# Antibody substitutions against Cas2

The target is CRISPR-associated endoribonuclease Cas2 from a Candidatus Lokiarchaeota archaeon: MFIITYDISNEKRLKNIAKICESYLIRVQKSVFEGDLTKSQLHILQEKLTKTMDKEEDSIIIYFVARASFKRKKAYGKNVEDPYLII

The starting antibody Fv, numbered sequentially along each chain, is: VH: EVQLVESGGGVVQPGRSLRLSCAASGFTSSPNHMHWVRQAPGKGLEWVAVISARGSSTYYADSVKGRFTISRDNSKSTLYLQMNNLRAEDTAVYYCARAIRIENPGVLLIYKVIAYWGQGTLVTVSS VL: QSVLTQPPSVSAAPGQKVTISCSGSSSNFRLRLISWYQQLPGTAPKLLIYDNSKRASGIPDRFSGSKSGTSATLGITGLQTGDEADYYCGTRDFSRKVWVFGGGTKLTVL

Predicted structure:
């Protein structure tokens, strides 16, 4: 399972980054997405994000995690501060 | 050799204002995020504020929000902190700090970490 | 919200090993990238470790970092009297748009 977190300094880039992530993944927090990706989907996603971001202003981090290590809370959306239960 | 040199600290009465400056030199890379971090006497580090490399975003600690303003002038390689309505709890050594960009070319991992620190400048707020 | 908790002090003899913990109460701590800073008496902080385990330039390999679950650890082997300092963990809290430091750990070399 992949998790993406980001901090985007510009509102237009933020909307575009979020839209790109929504095409591949499910939002679990304001700036956090998760889901399964094939190798080719991951490559395409990384390429789209890199072209859209400003590397000097923005931060994007992609994690690969074991799904059994993370259990989501039932609440999703932009205002969820702690989306996962401690396991 | 990279250097960050703070100035503008001093003794002021509560309710007054100070402006801190930080001169950056010896950096050959593109601009990076810059921070103010303070340390009250005998206490730990407290993050105060950050400004992005070109100034498009700023963030503040709740303790200073609405009173402090971070800004930068990249043509002068200078960072600023405008501190208004100063209070006793603002008494601290104020450090200027500069981030480095960390990236992994095999995986999209691009973030900033505070790496370079100035010597600090003391601000004392007392009657 | 997440607070980074460190022991207030640790001590060990010269030549020994010491570890300093940094723990968070949030499940998001598992996703955090932890940095470590050394502050020698009367000096500015210095970056030791970033990305949980990577040494900054010029940092000797007797300093190490690791992270597991909700805890990160700074390890120091071959302790020297010059290692006596305050040590801080730090990270970015993306949900709150802030940077956070732990409370600091005073290392005494006896």
């Amino acid at each position: 399972m992949f998790i993406i977190t980001y901090d985007i300094s510009n509102e237009k880039r933020l909307k575009n980054i979020a839209k790109i992530c929504e095409s591949y993944l499910i939002r679990v927090q304001k700036s956090v997405f998760e889901g399964d990706l094939t190798k080719s989907q991951l490559h395409i996603l990384q390429e789209k994000l890199t072209k859209t971001m400003d590397k000097e202003e923005d931060s994007i981090i992609i994690y690969f995690v074991a799904r059994a290590s993370f259990k989501r809370k039932k609440a999703y959306g932009k205002n969820v501060e702690d989306p996962y239960l401690i396991i | 050799e990279v250097q960050l040199v703070e100035s503008g600290g001093g003794v002021v009465q509560p309710g007054r204002s100070l402006r801190l400056s930080c001169a950056a030199s010896g950096f050959t890379s593109s601009p990076n995020h810059m921070h103010w971090v303070r340390q009250a006497p005998g206490k730990g580090l407290e993050w105060v504020a950050v400004i992005s490399a070109r100034g498009s975003s700023t963030y503040y600690a709740d303790s200073v929000k609405g009173r402090f303003t971070i800004s930068r002038d990249n043509s002068k390689s200078t960072l600023y902190l405008q501190m208004n309505n100063l209070r006793a709890e603002d008494t601290a050594v104020y450090y200027c700090a500069r981030a480095i960009r960390i990236e992994n070319p095999g995986v999209l991992l691009i973030y900033k970490v505070i790496a370079y620190w100035g010597q600090g400048t003391l601000v004392t707020v007392s009657s | 919200q997440s607070v980074l908790t460190q022991p207030p002090s640790v001590s060990a003899a010269p030549g020994q090993k010491v570890t300093i913990s940094c723990s968070g109460s949030s499940s998001n701590f598992r996703l955090r990238l932890i940095s470590w800073y050394q502050q020698l008496p009367g000096t500015a902080p210095k970056l030791l470790i970033y990305d949980n385990s990577k040494r900054a330039s010029g940092i000797p390999d007797r300093f190490s970092g690791s992270k597991s679950g909700t805890s990160a650890t700074l390890g120091i082997t071959g302790l020297q009297t010059g290692d006596e300092a305050d040590y801080y963990c730090g990270t970015r809290d993306f949900s709150r748009k802030v940077w956070v430091f732990g409370g600091g750990t005073k290392l005494t070399v006896l």

All structures and effects come from computed predictions, not measurements.

## Trial 1: arginine in place of heavy Leu109

Does this help predicted binding, hurt it, or neither?

Result: It helps, and the variant becomes the template. In CDR-H3, arginine packs against target Ile61 as leucine did, probably through its hydrocarbon stem. Heavy Leu108 gains a backbone hydrogen bond to target Gln46, which may contribute, while light Leu31 loses contact with target Phe70.

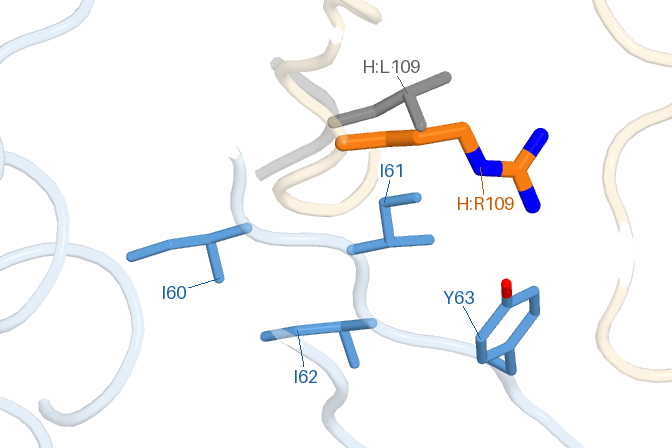
Heavy Arg109 beside target Ile60 to Tyr63, with the old side chain gray, the new orange and the target blue. The close-ups each come from a single predicted structure, whose polar contacts are dashed; the text follows the consensus of the predictions, so the two can differ.

## Trial 2: lysine in place of heavy Ile110, aspartate in place of light Ser26

Does predicted binding drop?

Result: Yes, sharply, with no reliable pose. Ile110 packs against target Met53 and Lys55 and pairs backbones with Ile60, whereas Ser26 has no steady contact. A positive charge beside Lys55 is the likelier culprit, but neither substitution is isolated.

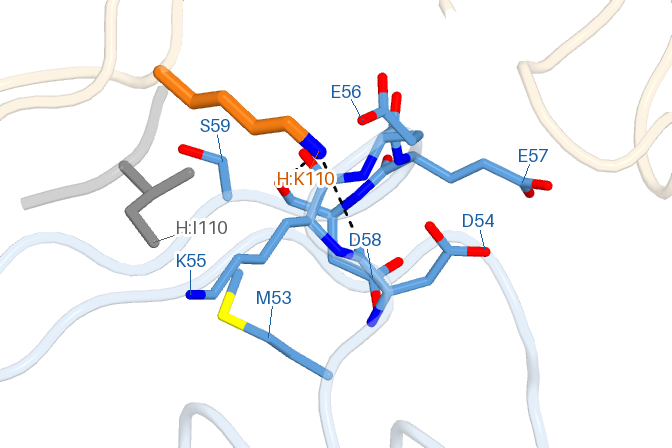
Lysine at heavy 110, with target Met53 to Ser59.

## Trial 3: threonine in place of heavy Asn32, phenylalanine in place of heavy Tyr111

Does this pair sacrifice predicted strength?

Result: Yes, a great deal. Phenylalanine loses tyrosine's packing on target Ile61, and threonine only grazes target Glu56, where asparagine had no steady contact. The pose shifts, shedding contacts with target Asp7, Ser9 and Ile62. Either substitution could be responsible.

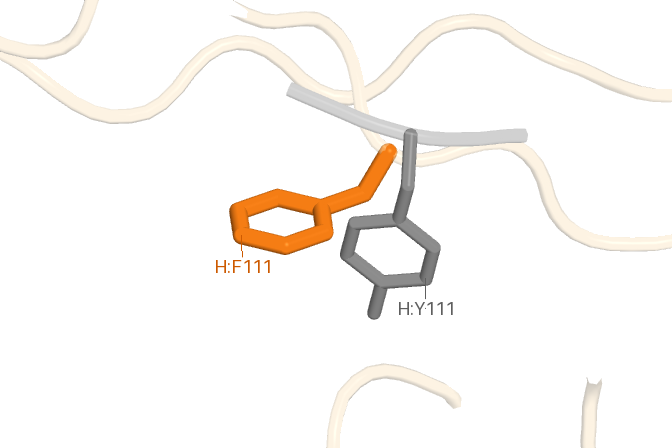
Phenylalanine at heavy 111, with the old binder overlaid on the new pose.

## Trial 4: alanine in place of light Arg30, lysine in place of light Arg92

Is the predicted effect helpful, harmful or neutral?

Result: Helpful, and both enter the template. In CDR-L1, Arg30 has no steady contact by this stage, while the small alanine packs on target Tyr84. In CDR-L3, lysine retains arginine's packing and salt bridge with target Asp7. Light Lys97 adds packing on Asp7, and heavy Tyr59 loses its hydrogen bond there. The credit cannot be divided.

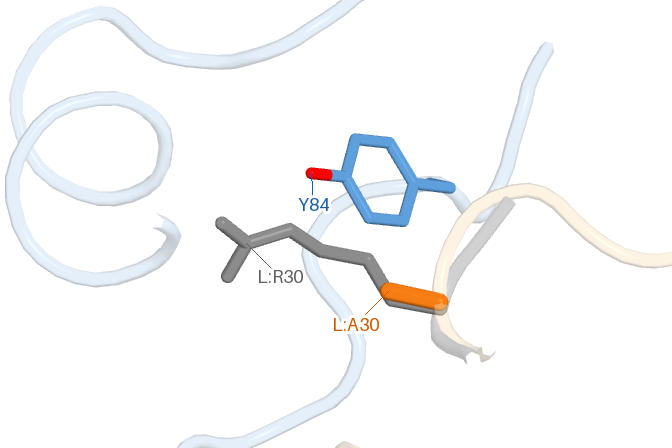
Alanine at light 30, with target Tyr84.

## Trial 5: asparagine in place of light Phe94

Does modelled binding fall?

Result: Yes, steeply, and the model cannot place the antibody confidently. The phenylalanine ring lies against target Tyr6, Asp7, Ser59 and Ile61. Small, polar asparagine presumably cannot cover that surface.

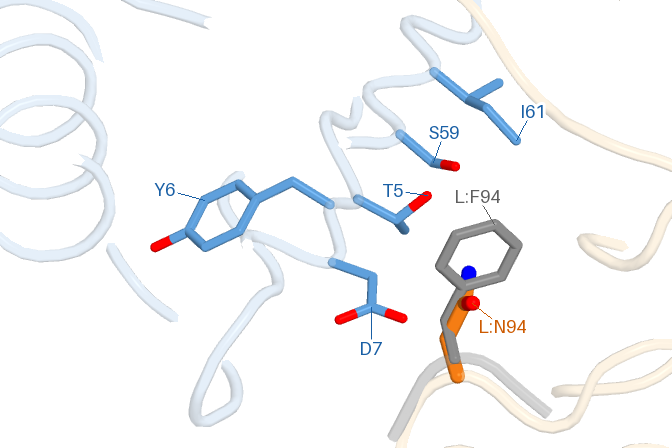
Asparagine at light 94 on the template's pose, with target Thr5, Tyr6, Asp7, Ser59 and Ile61.

## Trial 6: leucine in place of heavy Lys112

Does this cost predicted strength?

Result: Yes, heavily. Lysine hydrogen-bonds to the backbone of target Lys55 and Asp58. Leucine's side chain cannot donate such bonds and merely brushes target Ser59. The pose shifts and heavy Ala53 leaves target Glu56, suggesting that lysine anchors this target loop.

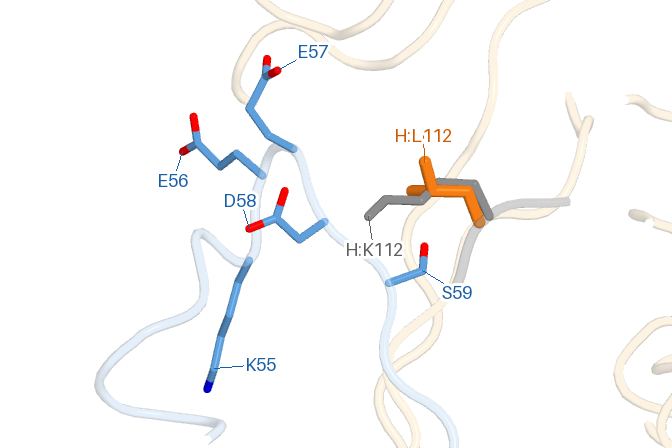
Leucine at heavy 112, with target Lys55 to Ser59.

## Trial 7: alanine in place of heavy Glu103, leucine in place of heavy Tyr111

Does this pair help, hurt or leave predicted binding alone?

Result: It hurts greatly, leaving no dependable pose. Alanine cannot form glutamate's salt bridge with target Lys55, and leucine lacks the ring that rests on target Ile61. Either loss might matter.

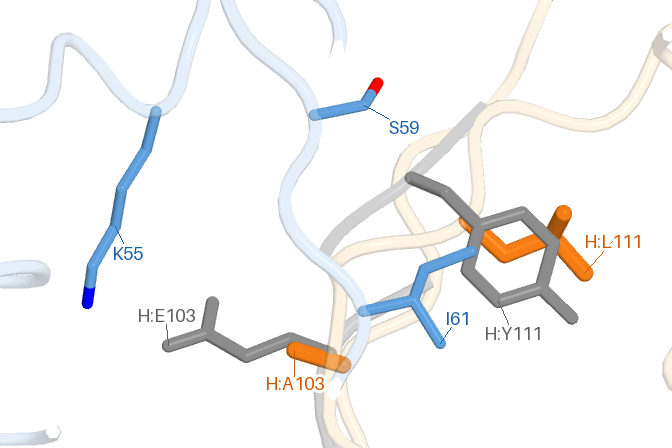
Heavy Ala103 and Leu111 on the template's pose, with target Lys55, Ser59 and Ile61.

## Trial 8: glutamine in place of heavy His33, isoleucine in place of heavy Ser52

Does predicted binding weaken?

Result: Yes, greatly. His33 packs on target Glu57 and Ser52 hydrogen-bonds to it; their replacements barely reach the target. Heavy Ala53 and Arg54 also lose interactions with this acidic loop, though heavy Lys112 gains a bond to the Glu56 backbone. Together, the substitutions seem to disrupt a snug polar site.

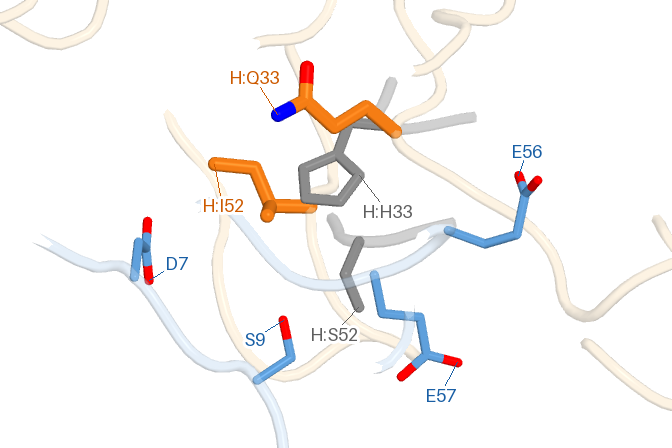
Heavy Gln33 and Ile52, with target Asp7, Ser9, Glu56 and Glu57.

## Trial 9: arginine in place of heavy Ala53

Is predicted strength sacrificed?

Result: Yes, severely, and no trustworthy pose emerges. This CDR-H2 alanine packs on target Glu56 while its backbone hydrogen-bonds to Glu57. Arginine complements their charge but is probably too bulky.

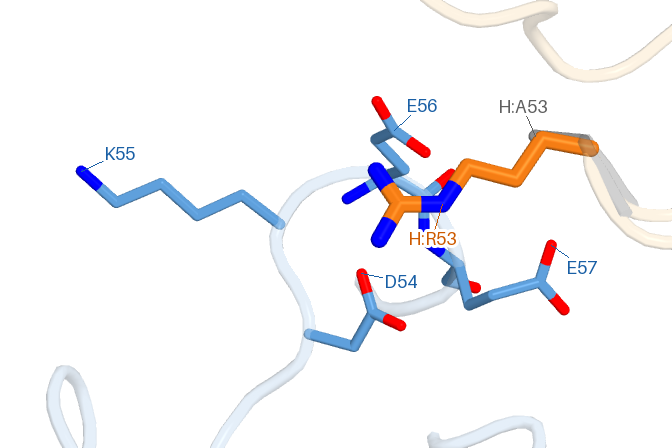
Arginine at heavy 53 on the template's pose, with target Asp54 to Glu57.

## Trial 10: threonine in place of light Ser95

How does this rate for predicted binding?

Result: Neutral, so the template stays. Serine skims target Gln29, and threonine hydrogen-bonds to it. An extra bond may bring little when it replaces bonds to water.

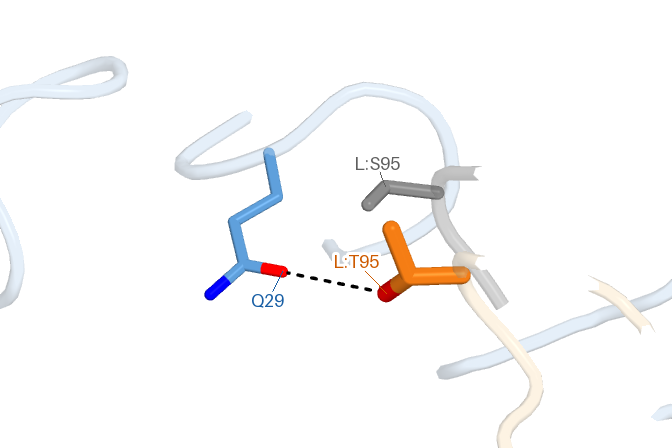
Threonine at light 95, with target Gln29.

## Trial 11: aspartate in place of heavy Ser56, leucine in place of light Lys97

Does computed binding drop?

Result: Yes, sharply, with no convincing pose. Ser56 hydrogen-bonds to target Glu57, which aspartate would likely repel. Leucine cannot keep Lys97's salt bridge with target Asp7. Their separate costs are unknown.

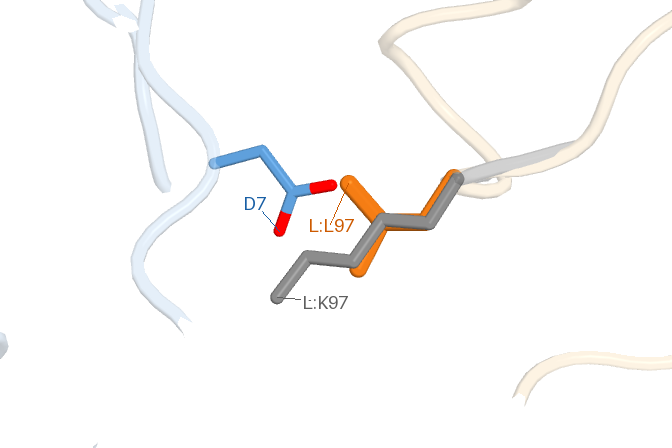
Leucine at light 97 on the template's pose, with target Asp7.

## Trial 12: lysine in place of heavy Arg109, isoleucine in place of light Leu31

Does this pair give up predicted strength?

Result: No, it is roughly preserved, and the template stays. Lysine keeps the packing on target Ile61. Isoleucine loses leucine's contacts with target Ile3, Tyr63 and Tyr84, including a backbone hydrogen bond. Light Ala30 also leaves Tyr84, while light Phe94 gains target Thr5. The contacts do not explain why so little changes.

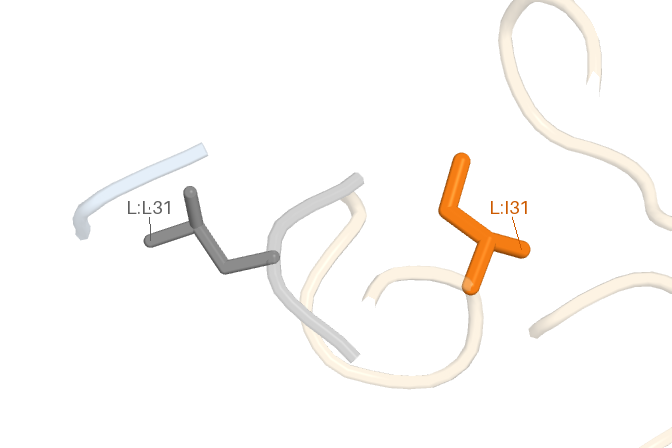
Isoleucine at light 31, with the old binder overlaid on the new pose.

## Trial 13: leucine in place of light Ser26

Is the modelled effect helpful, harmful or neutral?

Result: Neutral, and it is not kept. Serine has no steady contact, and leucine only grazes target Glu81, so the position appears peripheral.

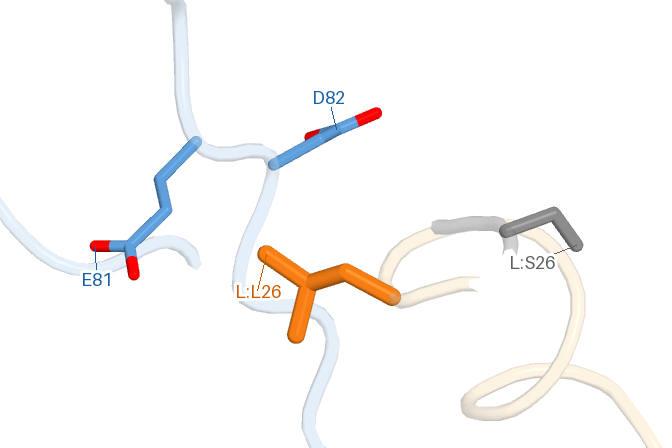
Leucine at light 26, with target Glu81 and Asp82.

## Trial 14: glutamine in place of heavy Glu103, phenylalanine in place of light Leu31

Does predicted binding decline?

Result: Yes, steeply, and the pose becomes uncertain. Glutamine lacks the charge that pairs with target Lys55, while phenylalanine may crowd target Ile3, Tyr63 and Tyr84. Both variants lacking Glu103 fare poorly, but each carries another substitution.

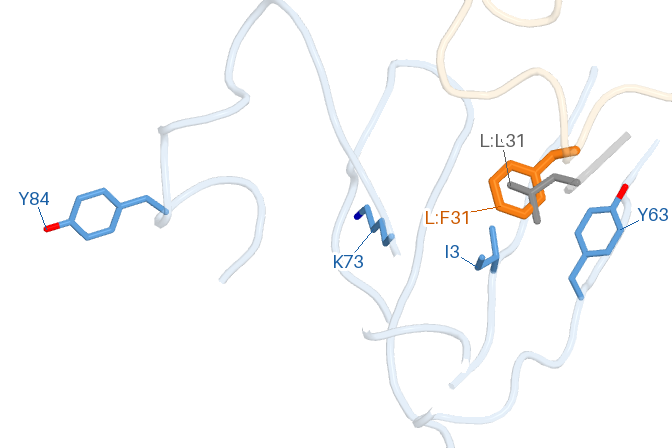
Phenylalanine at light 31, with target Ile3, Tyr63, Lys73 and Tyr84.

## Trial 15: isoleucine in place of heavy Leu108

Does this sacrifice modelled strength?

Result: Yes, by a wide margin. Isoleucine keeps leucine's backbone bonds and its packing on target Gln46, Leu49, Ile60 and Ile62, and adds Thr50. Only light Ala30's contact with target Tyr84 disappears. These contacts do not account for the drop; branching nearer the backbone may fit poorly between the target's helix and strand.

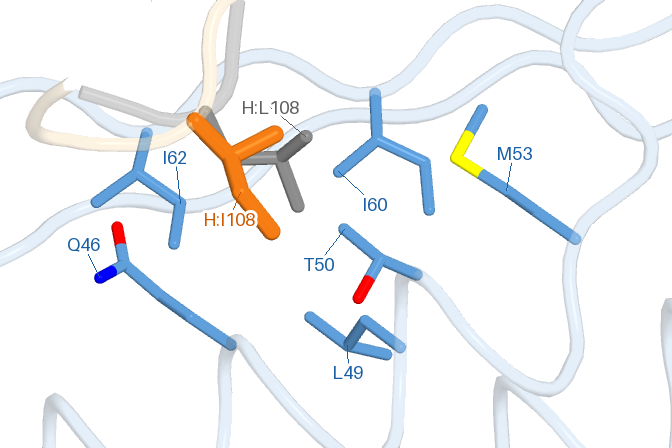
Isoleucine at heavy 108, with target Gln46, Leu49, Thr50, Met53, Ile60 and Ile62.

## Trial 16: arginine in place of heavy Ser30

Does this help predicted binding, hurt it, or neither?

Result: Neither, so the template stays. In CDR-H1, serine's hydrogen bond and packing with target Glu56 give way to a salt bridge, apparently an even trade. Light Ala30 loses its contact with target Tyr84.

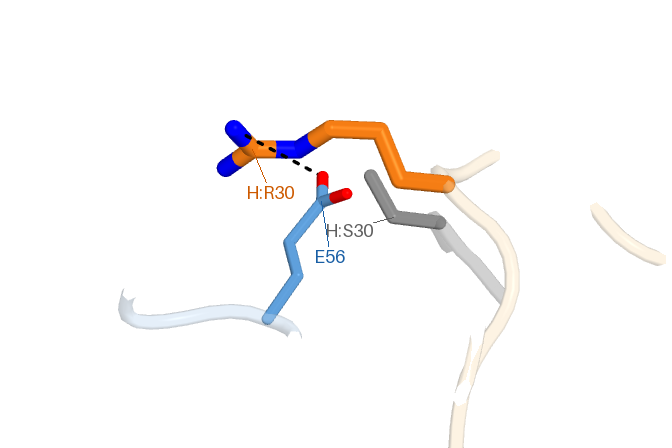
Arginine at heavy 30, with target Glu56.

## What the predictions favor

The best design comes from trial 4 and carries heavy Arg109, light Ala30 and light Lys92. It is predicted to bind far better than the start, with a confidently modelled interface.

Its sequence is: VH: EVQLVESGGGVVQPGRSLRLSCAASGFTSSPNHMHWVRQAPGKGLEWVAVISARGSSTYYADSVKGRFTISRDNSKSTLYLQMNNLRAEDTAVYYCARAIRIENPGVLRIYKVIAYWGQGTLVTVSS VL: QSVLTQPPSVSAAPGQKVTISCSGSSSNFALRLISWYQQLPGTAPKLLIYDNSKRASGIPDRFSGSKSGTSATLGITGLQTGDEADYYCGTKDFSRKVWVFGGGTKLTVL

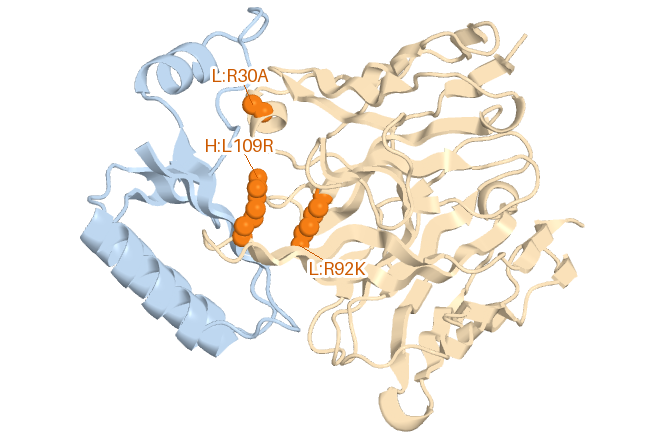
The final complex, target pale blue and binder pale orange, with substituted side chains as orange spheres.

Along the target's Ile60 to Ile62 strand, the predictions favor backbone pairing with CDR-H3 and closely fitted hydrophobic side chains: leucine at heavy 108, phenylalanine at light 94 and, less certainly, heavy Ile110 and Tyr111. A long, basic residue suits heavy 109.

At the target's Asp54 to Asp58 loop, they favor lysine at heavy 112 and a small residue at heavy 53. Paired substitutions also suggest keeping heavy His33, Ser52 and Ser56 around target Glu57, heavy Glu103 opposite target Lys55, and positive charges at light 92 and 97 beside target Asp7.

They disfavor bulk at heavy 53, a small polar residue at light 94, loss of the amine at heavy 112, and even leucine's isomer at heavy 108. Light 26, light 95 and heavy 30 tolerate the single substitutions tried, without predicted gain.